Q: The target is a bacterial ribbon-helix-helix protein with a CopG domain: MGSKREVRILPEKKKMGRPTDNPKGTPIHVRLDEEASTILNQYCEQKQVSKMEAARRGIKKLKDDLDK

The starting antibody Fv, numbered sequentially along each chain, is: VH: EVQLVESGGGLVQPGGSLRLSCAASGFTFSYFTMNWVRQAPGKGLEWVGEIKGEMDSYTTHYAESVKGRFTISRDDSKNSLYLQMNSLKTEDTAVYYCARFPDPNIVTISPDDDEAPWGQGTTVTVSS VL: DIVMTQTPLSLSVTPGQPASISCKSSQSLTKSNSQKYLNWVLQKPGQSPQRLIYEGSKRSSGVPDRFSGSGSGTDFTLKISRVEAEDVGVYYCMQMRTPVTFGQGTKLEIK

This is the structural model for those sequences.
């Protein structure tokens, strides 16, 4: 008895290898402590970006600290 | 797209009961605190209550005007929010909205937008 | 409960002119992390409410830049730089620091 009728119409044939086939498909849902929240708020104000975009940028910055 | 659709409104006598439903789609329902807000005819918005998401163990909070009479529940497997209204009074007459109010201290990175949708409302009339 | 007081409760504005709505809270809506717990909500005639401004000053998607929010602590302001006919409706401030409460609403009309 679901009210959900609409199904997103997806092409059966997808473009192989496109970076956008599954963009931002790894969900994260995180409560921030006070320090992280302060940093994020300051960054969002300075760069005029959303908290989601700022968090995504921060996660990508971790690559600079990865081994090899 | 993110959507909320209320249902279950109607005419009921004082002292009666009614159950409202809110169907959600387009976002990860279990992540979010859901809210009921009502608006009496010709009046402003009045918060009725909330039910937290899974992260906060689904705790509920109510406005003093409805505490003890109204119960908010949710079924995340059905993406549904409910409002059980008991011992209804004429002053409970209103349009009832469900709404998602994002928590500014929680960051969500997901395909869902960080939206704050409201449903279109369902009308409850408590009258003899 | 945090009491939210809006002024004025009614505005009648000539198209193209600015409008300003004040919202004062009984307790600070700014915490030590600089987080602001104040939203502005618009309800157009015959429609459900919609979020306009969040976290004091951030515009929701699709909201024109003629709308701006400012303020901190207990004093917040919504400004419309040039009012248009589509801006008619009732504007509510809404606090989220504690269980949600709304201001009384400010009705904006075109004269």
């Amino acid at each position: 008895m679901g009210s959900k009728r609409e199904v997103r119409i997806l092409p059966e044939k997808k473009k192989m290898g496109r970076p956008t086939d599954n963009p931002k498909g790894t969900p994260i849902h995180v409560r921030l402590d006070e320090e992280a929240s302060t940093i994020l708020n300051q960054y969002c104000e300075q760069k005029q970006v959303s908290k989601m975009e700022a968090a995504r940028r921060g996660i990508k910055k971790l690559k600079d600290d990865l081994d090899k | 797209e993110v959507q909320l659709v209320e249902s279950g409104g109607g005419l009921v006598q004082p002292g009666g009961s009614l159950r409202l439903s809110c169907a959600a789609s387009g976002f990860t329902f279990s992540y979010f605190t859901m809210n009921w807000v009502r608006q009496a005819p010709g009046k402003g918005l009045e918060w009725v209550g909330e039910i937290k998401g899974e992260m906060d163990s689904y705790t509920t909070h109510y406005a003093e005007s409805v505490k003890g009479r109204f119960t908010i529940s949710r079924d995340d497997s059905k993406n549904s929010l409910y409002l059980q209204m008991n011992s209804l009074k004429t002053e409970d007459t209103a349009v009832y909205y469900c709404a998602r109010f994002p928590d500014p201290n929680i960051v969500t990175i997901s395909p869902d937008d960080d939206e704050a949708p409201w449903g279109q409302g369902t009308t409850v009339t408590v009258s003899s | 409960d945090i009491v939210m007081t809006q002024t004025p409760l009614s505005l009648s504005v000539t198209p193209g002119q600015p409008a300003s709505i004040s919202c004062k809270s009984s307790q600070s809506l700014t915490k030590s992390n600089s987080q602001k717990y104040l939203n502005w909500v618009l309800q157009k005639p015959g429609q459900s409410p919609q979020r306009l401004i969040y976290e004091g000053s951030k515009r929701s998607s699709g909201v024109p830049d003629r709308f701006s929010g400012s303020g901190s602590g207990t004093d917040f302001t919504l400004k419309i730089s040039r009012v248009e006919a589509e801006d008619v409706g009732v504007y509510y401030c809404m606090q989220m620091r504690t269980p949600v409460t709304f201001g009384q609403g400010t009705k904006l009309e075109i004269k």

A: All structures and binding effects here come from computation rather than measurement.

Q: Where does light S32D fall: stronger binder, weaker binder, or no change?

A: No predicted change. Neither this variant nor the start can be placed reliably on the target, so there are no contacts to compare. The start remains the running best.

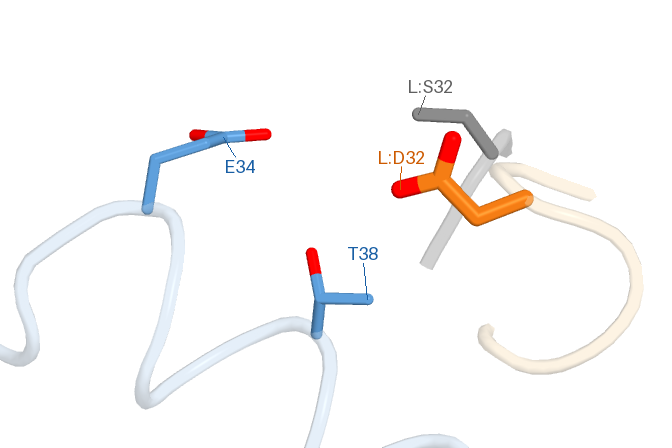
Light S32D is shown with target E34 and T38, with the old side chain gray, the new one orange and target residues blue. Throughout, dashed lines are the polar contacts of just the one model drawn; the text goes by what most predictions agree on, which may be fewer bonds.

Q: Would I regret ordering light Q35N + light K58R, binding-wise?

A: No, predicted binding improves, and this becomes the running best. A well-defined complex now emerges. Light N35 in CDR-L1 hydrogen-bonds to target N41 and K51. Light R58 in CDR-L2 also bonds to target N41 and lies against K51, despite their shared positive charge. These polar contacts may anchor the light chain, though neither mutation can be credited alone.

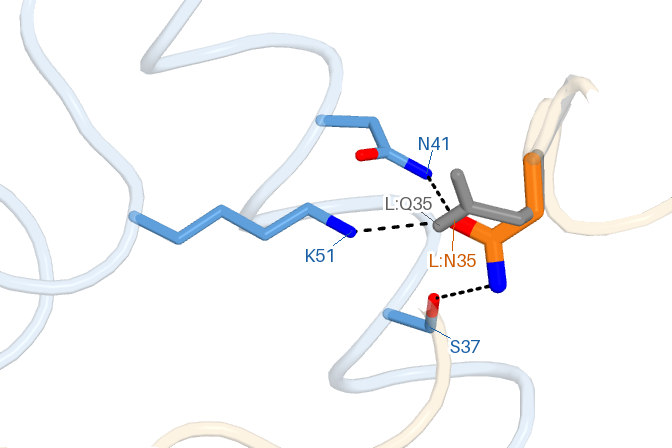
Light Q35N is shown with target S37, N41 and K51.

Q: Would you expect heavy Y31W + heavy Y58L to loosen the binder's hold?

A: No, the modelled hold tightens, and both carry forward. In CDR-H1, heavy W31 gives up tyrosine's hydrogen bond to the target P27 backbone but spreads over target I28 as well as P27 and H29, keeping its backbone bond to H29. Heavy position 58 in CDR-H2 makes no lasting contact either way. The binder shifts, and heavy S110 leaves target P27. The broader ring plausibly covers the target strand better, but its effect is not isolated.

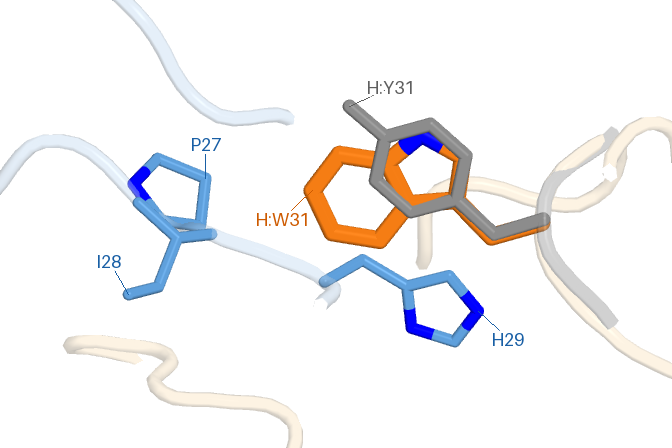
Heavy Y31W is shown with target P27, I28 and H29.

Q: With light E55D + light R58K, is the binder stronger or weaker?

A: Much weaker in the prediction, so both are dropped. In the running best, light E55 forms a salt bridge with target K51, while light R58 engages target N41 and K51. The variant has no dependable placement. Both charges are conserved, which suggests that reach or hydrogen-bonding geometry matters at one or both positions.

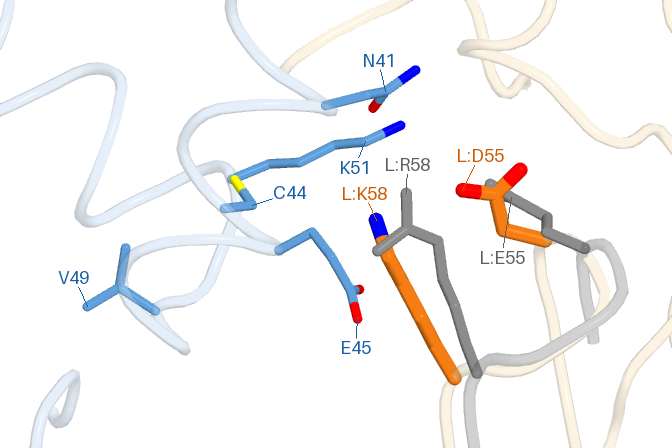
Light E55D + light R58K is shown with target N41, C44, E45, V49 and K51.

Q: What is the expected affinity change for light R58M?

A: A decrease, so arginine stays. Methionine's side chain cannot donate the hydrogen bond to target N41, and it settles against target Q48 and V49 instead. The binder moves, and light E55 loses its packing against target K51. Removing a positive charge beside that lysine apparently does not repay the lost contacts.

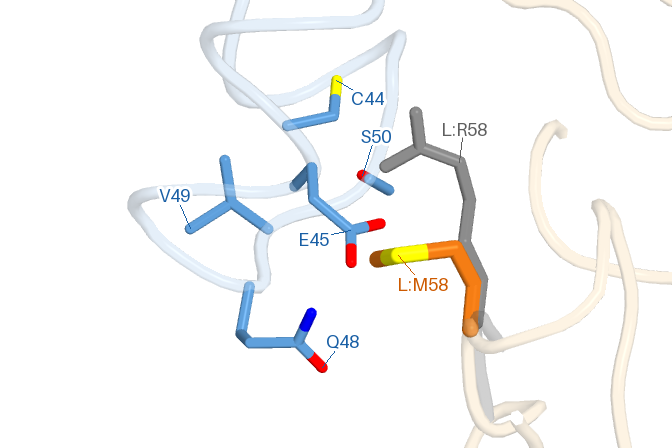
Light R58M is shown with target C44, E45, Q48, V49 and S50.

Q: How would you sort heavy V107M: stronger, weaker or unchanged?

A: Far weaker, as computed, and it is not kept. Heavy V107 in CDR-H3 pairs its backbone with that of target V30 and rests against target L32. With methionine, no reliable complex emerges. A compact, beta-branched side chain probably suits this strand-like pairing better than a long, flexible one.

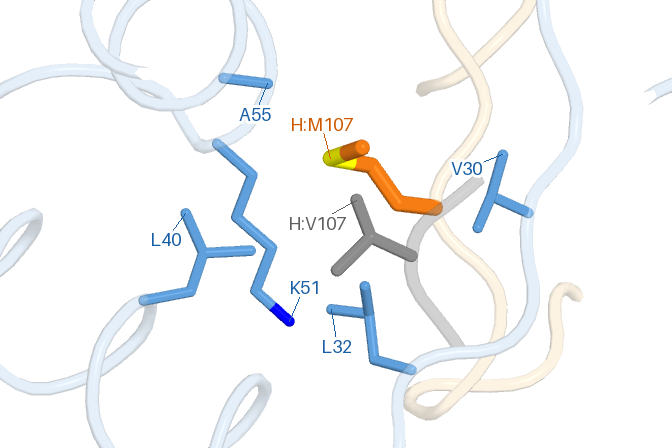
Heavy V107M is shown with target V30, L32, L40, K51 and A55.

Q: Is heavy I109L + light N35E an order I'd regret?

A: Probably; predicted binding gets much worse, and the running best stands. Heavy I109 in CDR-H3 pairs with the backbone of target I28 and nestles among I28, M52, A55 and R56. Light N35 hydrogen-bonds to target S37, N41 and K51. Leucine moves a branch point, and glutamate adds length and charge while removing a hydrogen-bond donor. Either could be responsible, and the variant's placement is too uncertain to tell.

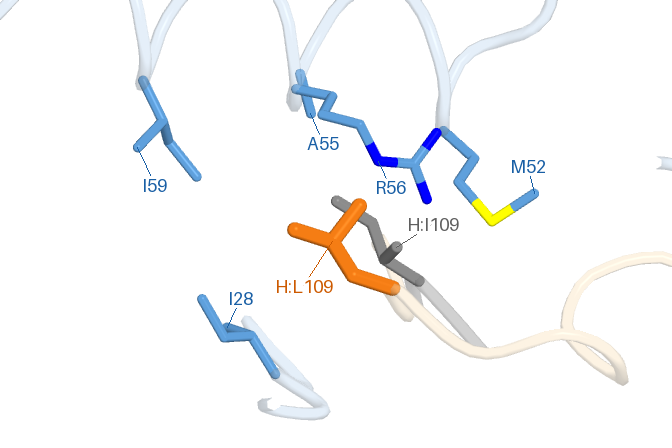
Heavy I109L is shown with target I28, M52, A55, R56 and I59.

Q: Should heavy D113G loosen the hold?

A: No, it is predicted to tighten it, giving a new running best. The aspartate in CDR-H3 has no stable target contact, and glycine only grazes target M52 as the binder shifts. The contacts do not explain the gain, though losing a charge or freeing the loop's backbone might.

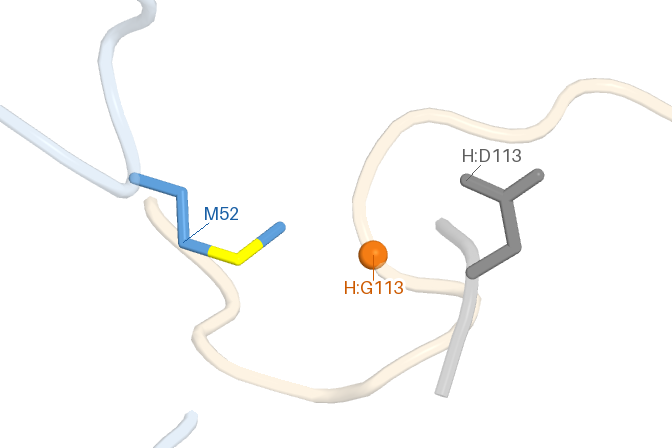
Heavy D113G is shown with target M52.

Q: Would you call heavy V107I + light S34N a stronger or weaker binder?

A: Neither; predicted binding is comparable, and the running best stays. Heavy I107 keeps the backbone bond to target V30 and the packing against L32 and K51, and also reaches L40. Light N34 only brushes target N41, where serine sits snugly. As the binder shifts, light N33 replaces light S32 in bonding to target E34, and heavy M55 leaves target R31. Isoleucine, beta-branched like valine, seems tolerated, although the mutations could offset each other.

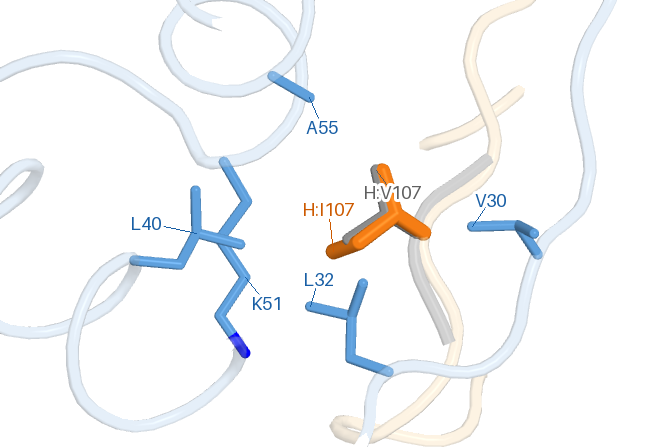
Heavy V107I is shown with target V30, L32, L40, K51 and A55.

Q: What affinity change is expected from heavy F32Y + light R58M?

A: A large predicted decrease, so neither is kept. Heavy F32 in CDR-H1 leans on target H29, a contact that tyrosine, with its added hydroxyl, does not hold. Light M58 trades target N41 and K51 for C44, Q48 and V49. The repositioned binder gains a salt bridge from light K36 to target E45, evidently not enough to compensate. Light R58M is unfavorable alone, and the tyrosine may add to the cost.

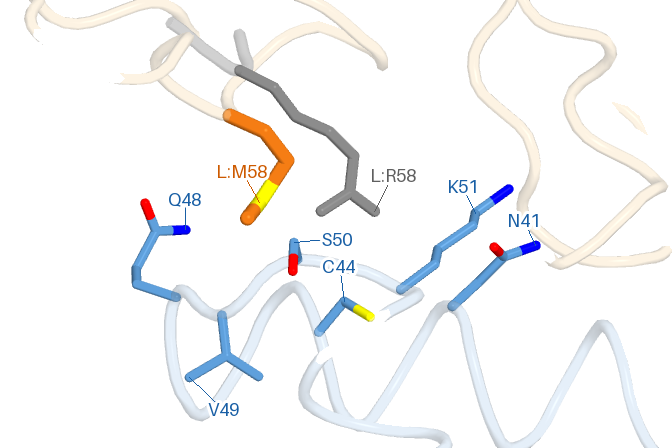
Light R58M is shown with target N41, C44, Q48, V49, S50 and K51.

Q: Which bin takes heavy T28I + light S34G: stronger, weaker or no change?

A: Stronger, by prediction, and both join the running best. Heavy I28 in CDR-H1 skims target P27, where threonine has no lasting contact, while light G34 retains only faint contact with target N41. The binder shifts, and the hydrogen bond to target E34 passes from light S32 to light N33. Glycine may let CDR-L1 settle differently, but these small contact changes do not clearly explain the gain.

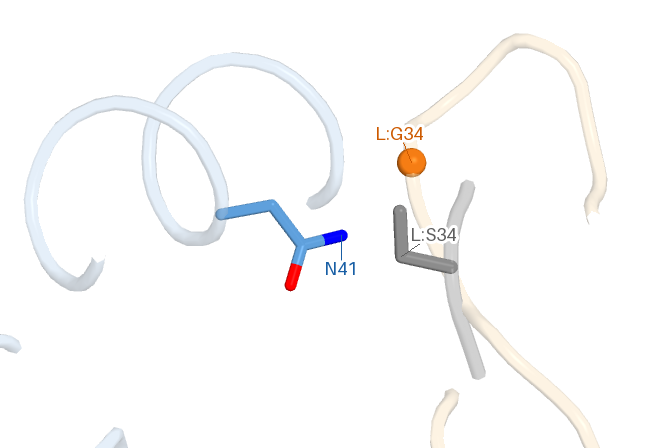
Light S34G is shown with target N41.

Q: Would I be sorry to order heavy V107M + light G34K?

A: Probably; computed binding falls sharply, and both are discarded. Heavy M107 keeps its contacts with target V30 and L32 but exchanges K51 for A55, while light K34 lies against target N41. In the shifted complex, heavy P104 loses its backbone bond to target K51, heavy I109 leaves target R56, and target E34 bonds to light S32 instead of light N33. This fits methionine's poor showing alone, leaving the lysine's share unclear.

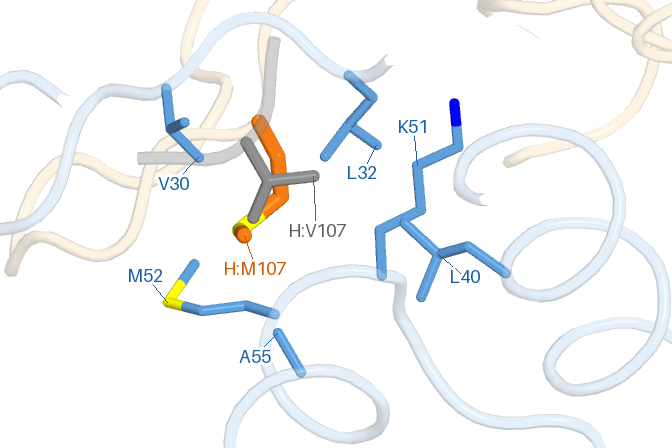
Heavy V107M is shown with target V30, L32, L40, K51, M52 and A55.

Q: Do you expect heavy G26A to loosen the grip?

A: No, the modelled grip is about the same, so glycine stays. The binder shifts, but neither residue at this CDR-H1 position steadily touches the target, which may be why an extra methyl group matters little.

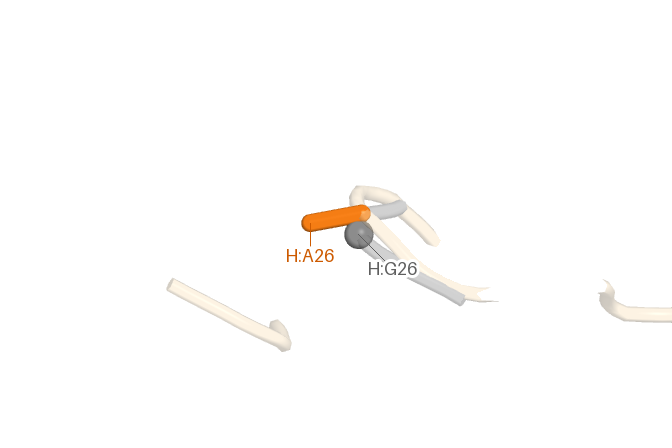
Heavy G26A is shown with no target residue near enough to draw.

Q: Does heavy I109Y + light E55Q make a stronger or weaker binder?

A: A far weaker one in the model, and the running best is unchanged. Heavy Y109 keeps the backbone bond to target I28 and contact with I28, M52 and R56, but loses A55. Neutral light Q55 cannot form the salt bridge to target K51 and only grazes it and N41. The binder moves, and light R58 loses its bond to target N41 and its packing against K51. Both the bulky ring and the missing charge could contribute.

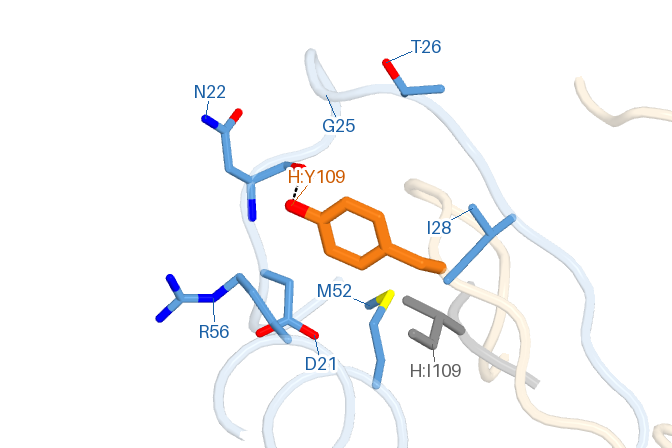
Heavy I109Y is shown with target D21, N22, G25, T26, I28, M52 and R56.

Q: How is affinity expected to change with heavy G26H + heavy V107W?

A: It is predicted to drop steeply, so neither carries forward. Heavy position 26 still makes no stable contact. Heavy W107 retains the backbone pairing, presses against target V30, L32, L40 and A55, and bonds to the K51 backbone. But the binder shifts: heavy P104 and light N35 lose their bonds to target K51, and heavy I109 leaves target R56. The large ring probably makes its contacts at its neighbors' expense.

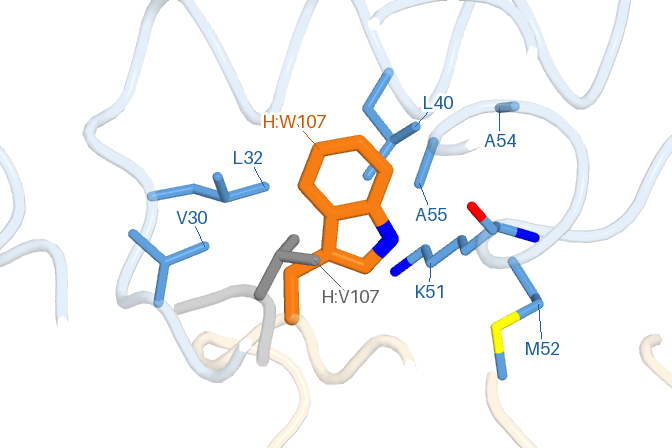
Heavy V107W is shown with target V30, L32, L40, K51, M52, A54 and A55.

Q: Does heavy M55L sort as stronger, weaker or no change?

A: No change in predicted binding, so methionine stays. In CDR-H2 it rests on target H29 and R31, whereas leucine rests on H29 and V30 as the binder adjusts. One nonpolar contact seems to stand in for another.

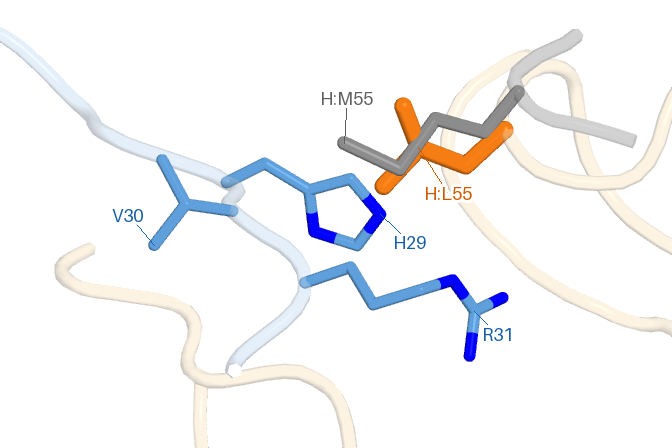
Heavy M55L is shown with target H29, V30 and R31.

Q: Which design comes out best overall?

A: The one carrying heavy T28I + Y31W + Y58L + D113G and light S34G + Q35N + K58R. It is predicted to bind far better than the start, with a confidently modelled interface.

Its sequence is: VH: EVQLVESGGGLVQPGGSLRLSCAASGFIFSWFTMNWVRQAPGKGLEWVGEIKGEMDSLTTHYAESVKGRFTISRDDSKNSLYLQMNSLKTEDTAVYYCARFPDPNIVTISPDGDEAPWGQGTTVTVSS VL: DIVMTQTPLSLSVTPGQPASISCKSSQSLTKSNGNKYLNWVLQKPGQSPQRLIYEGSRRSSGVPDRFSGSGSGTDFTLKISRVEAEDVGVYYCMQMRTPVTFGQGTKLEIK

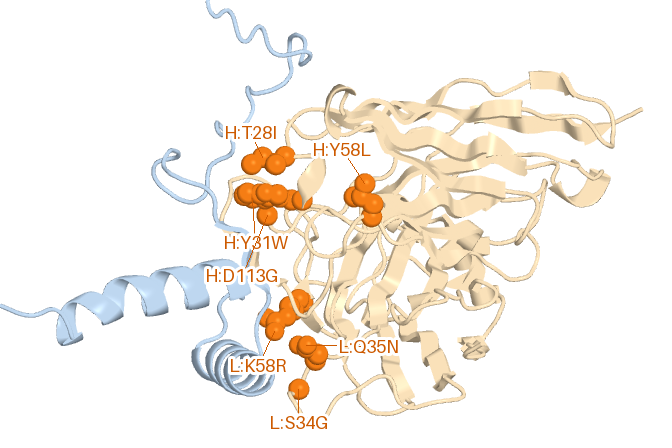
The whole complex is shown with the target pale blue, the binder pale orange and side chains that differ from the start as orange spheres.

Q: What does this target want from a binder?

A: The predictions favor a CDR-H3 that runs alongside the target strand, with heavy N105, V107 and I109 pairing backbone to backbone with target L32, V30 and I28. They prefer compact, beta-branched hydrophobic side chains here: valine or perhaps isoleucine at heavy 107, and isoleucine at heavy 109. Aromatic heavy W31 and F32 cover target P27 through H29, heavy 55 accepts methionine or leucine, and acidic heavy D56 and D103 form salt bridges with target R31.

On the light chain, they favor polar partners for the target's helices: light N33 for target E34, light N35 and R58 around target N41 and K51, and light E55 for the K51 salt bridge. Glycine is favored at heavy 113 and fits at light 34.

They disfavor methionine at heavy 107 or light 58. On the less direct evidence of paired mutations, they also argue against large rings at heavy 107 or 109, tyrosine at heavy 32, glutamate at light 35, and shortening or neutralizing light E55.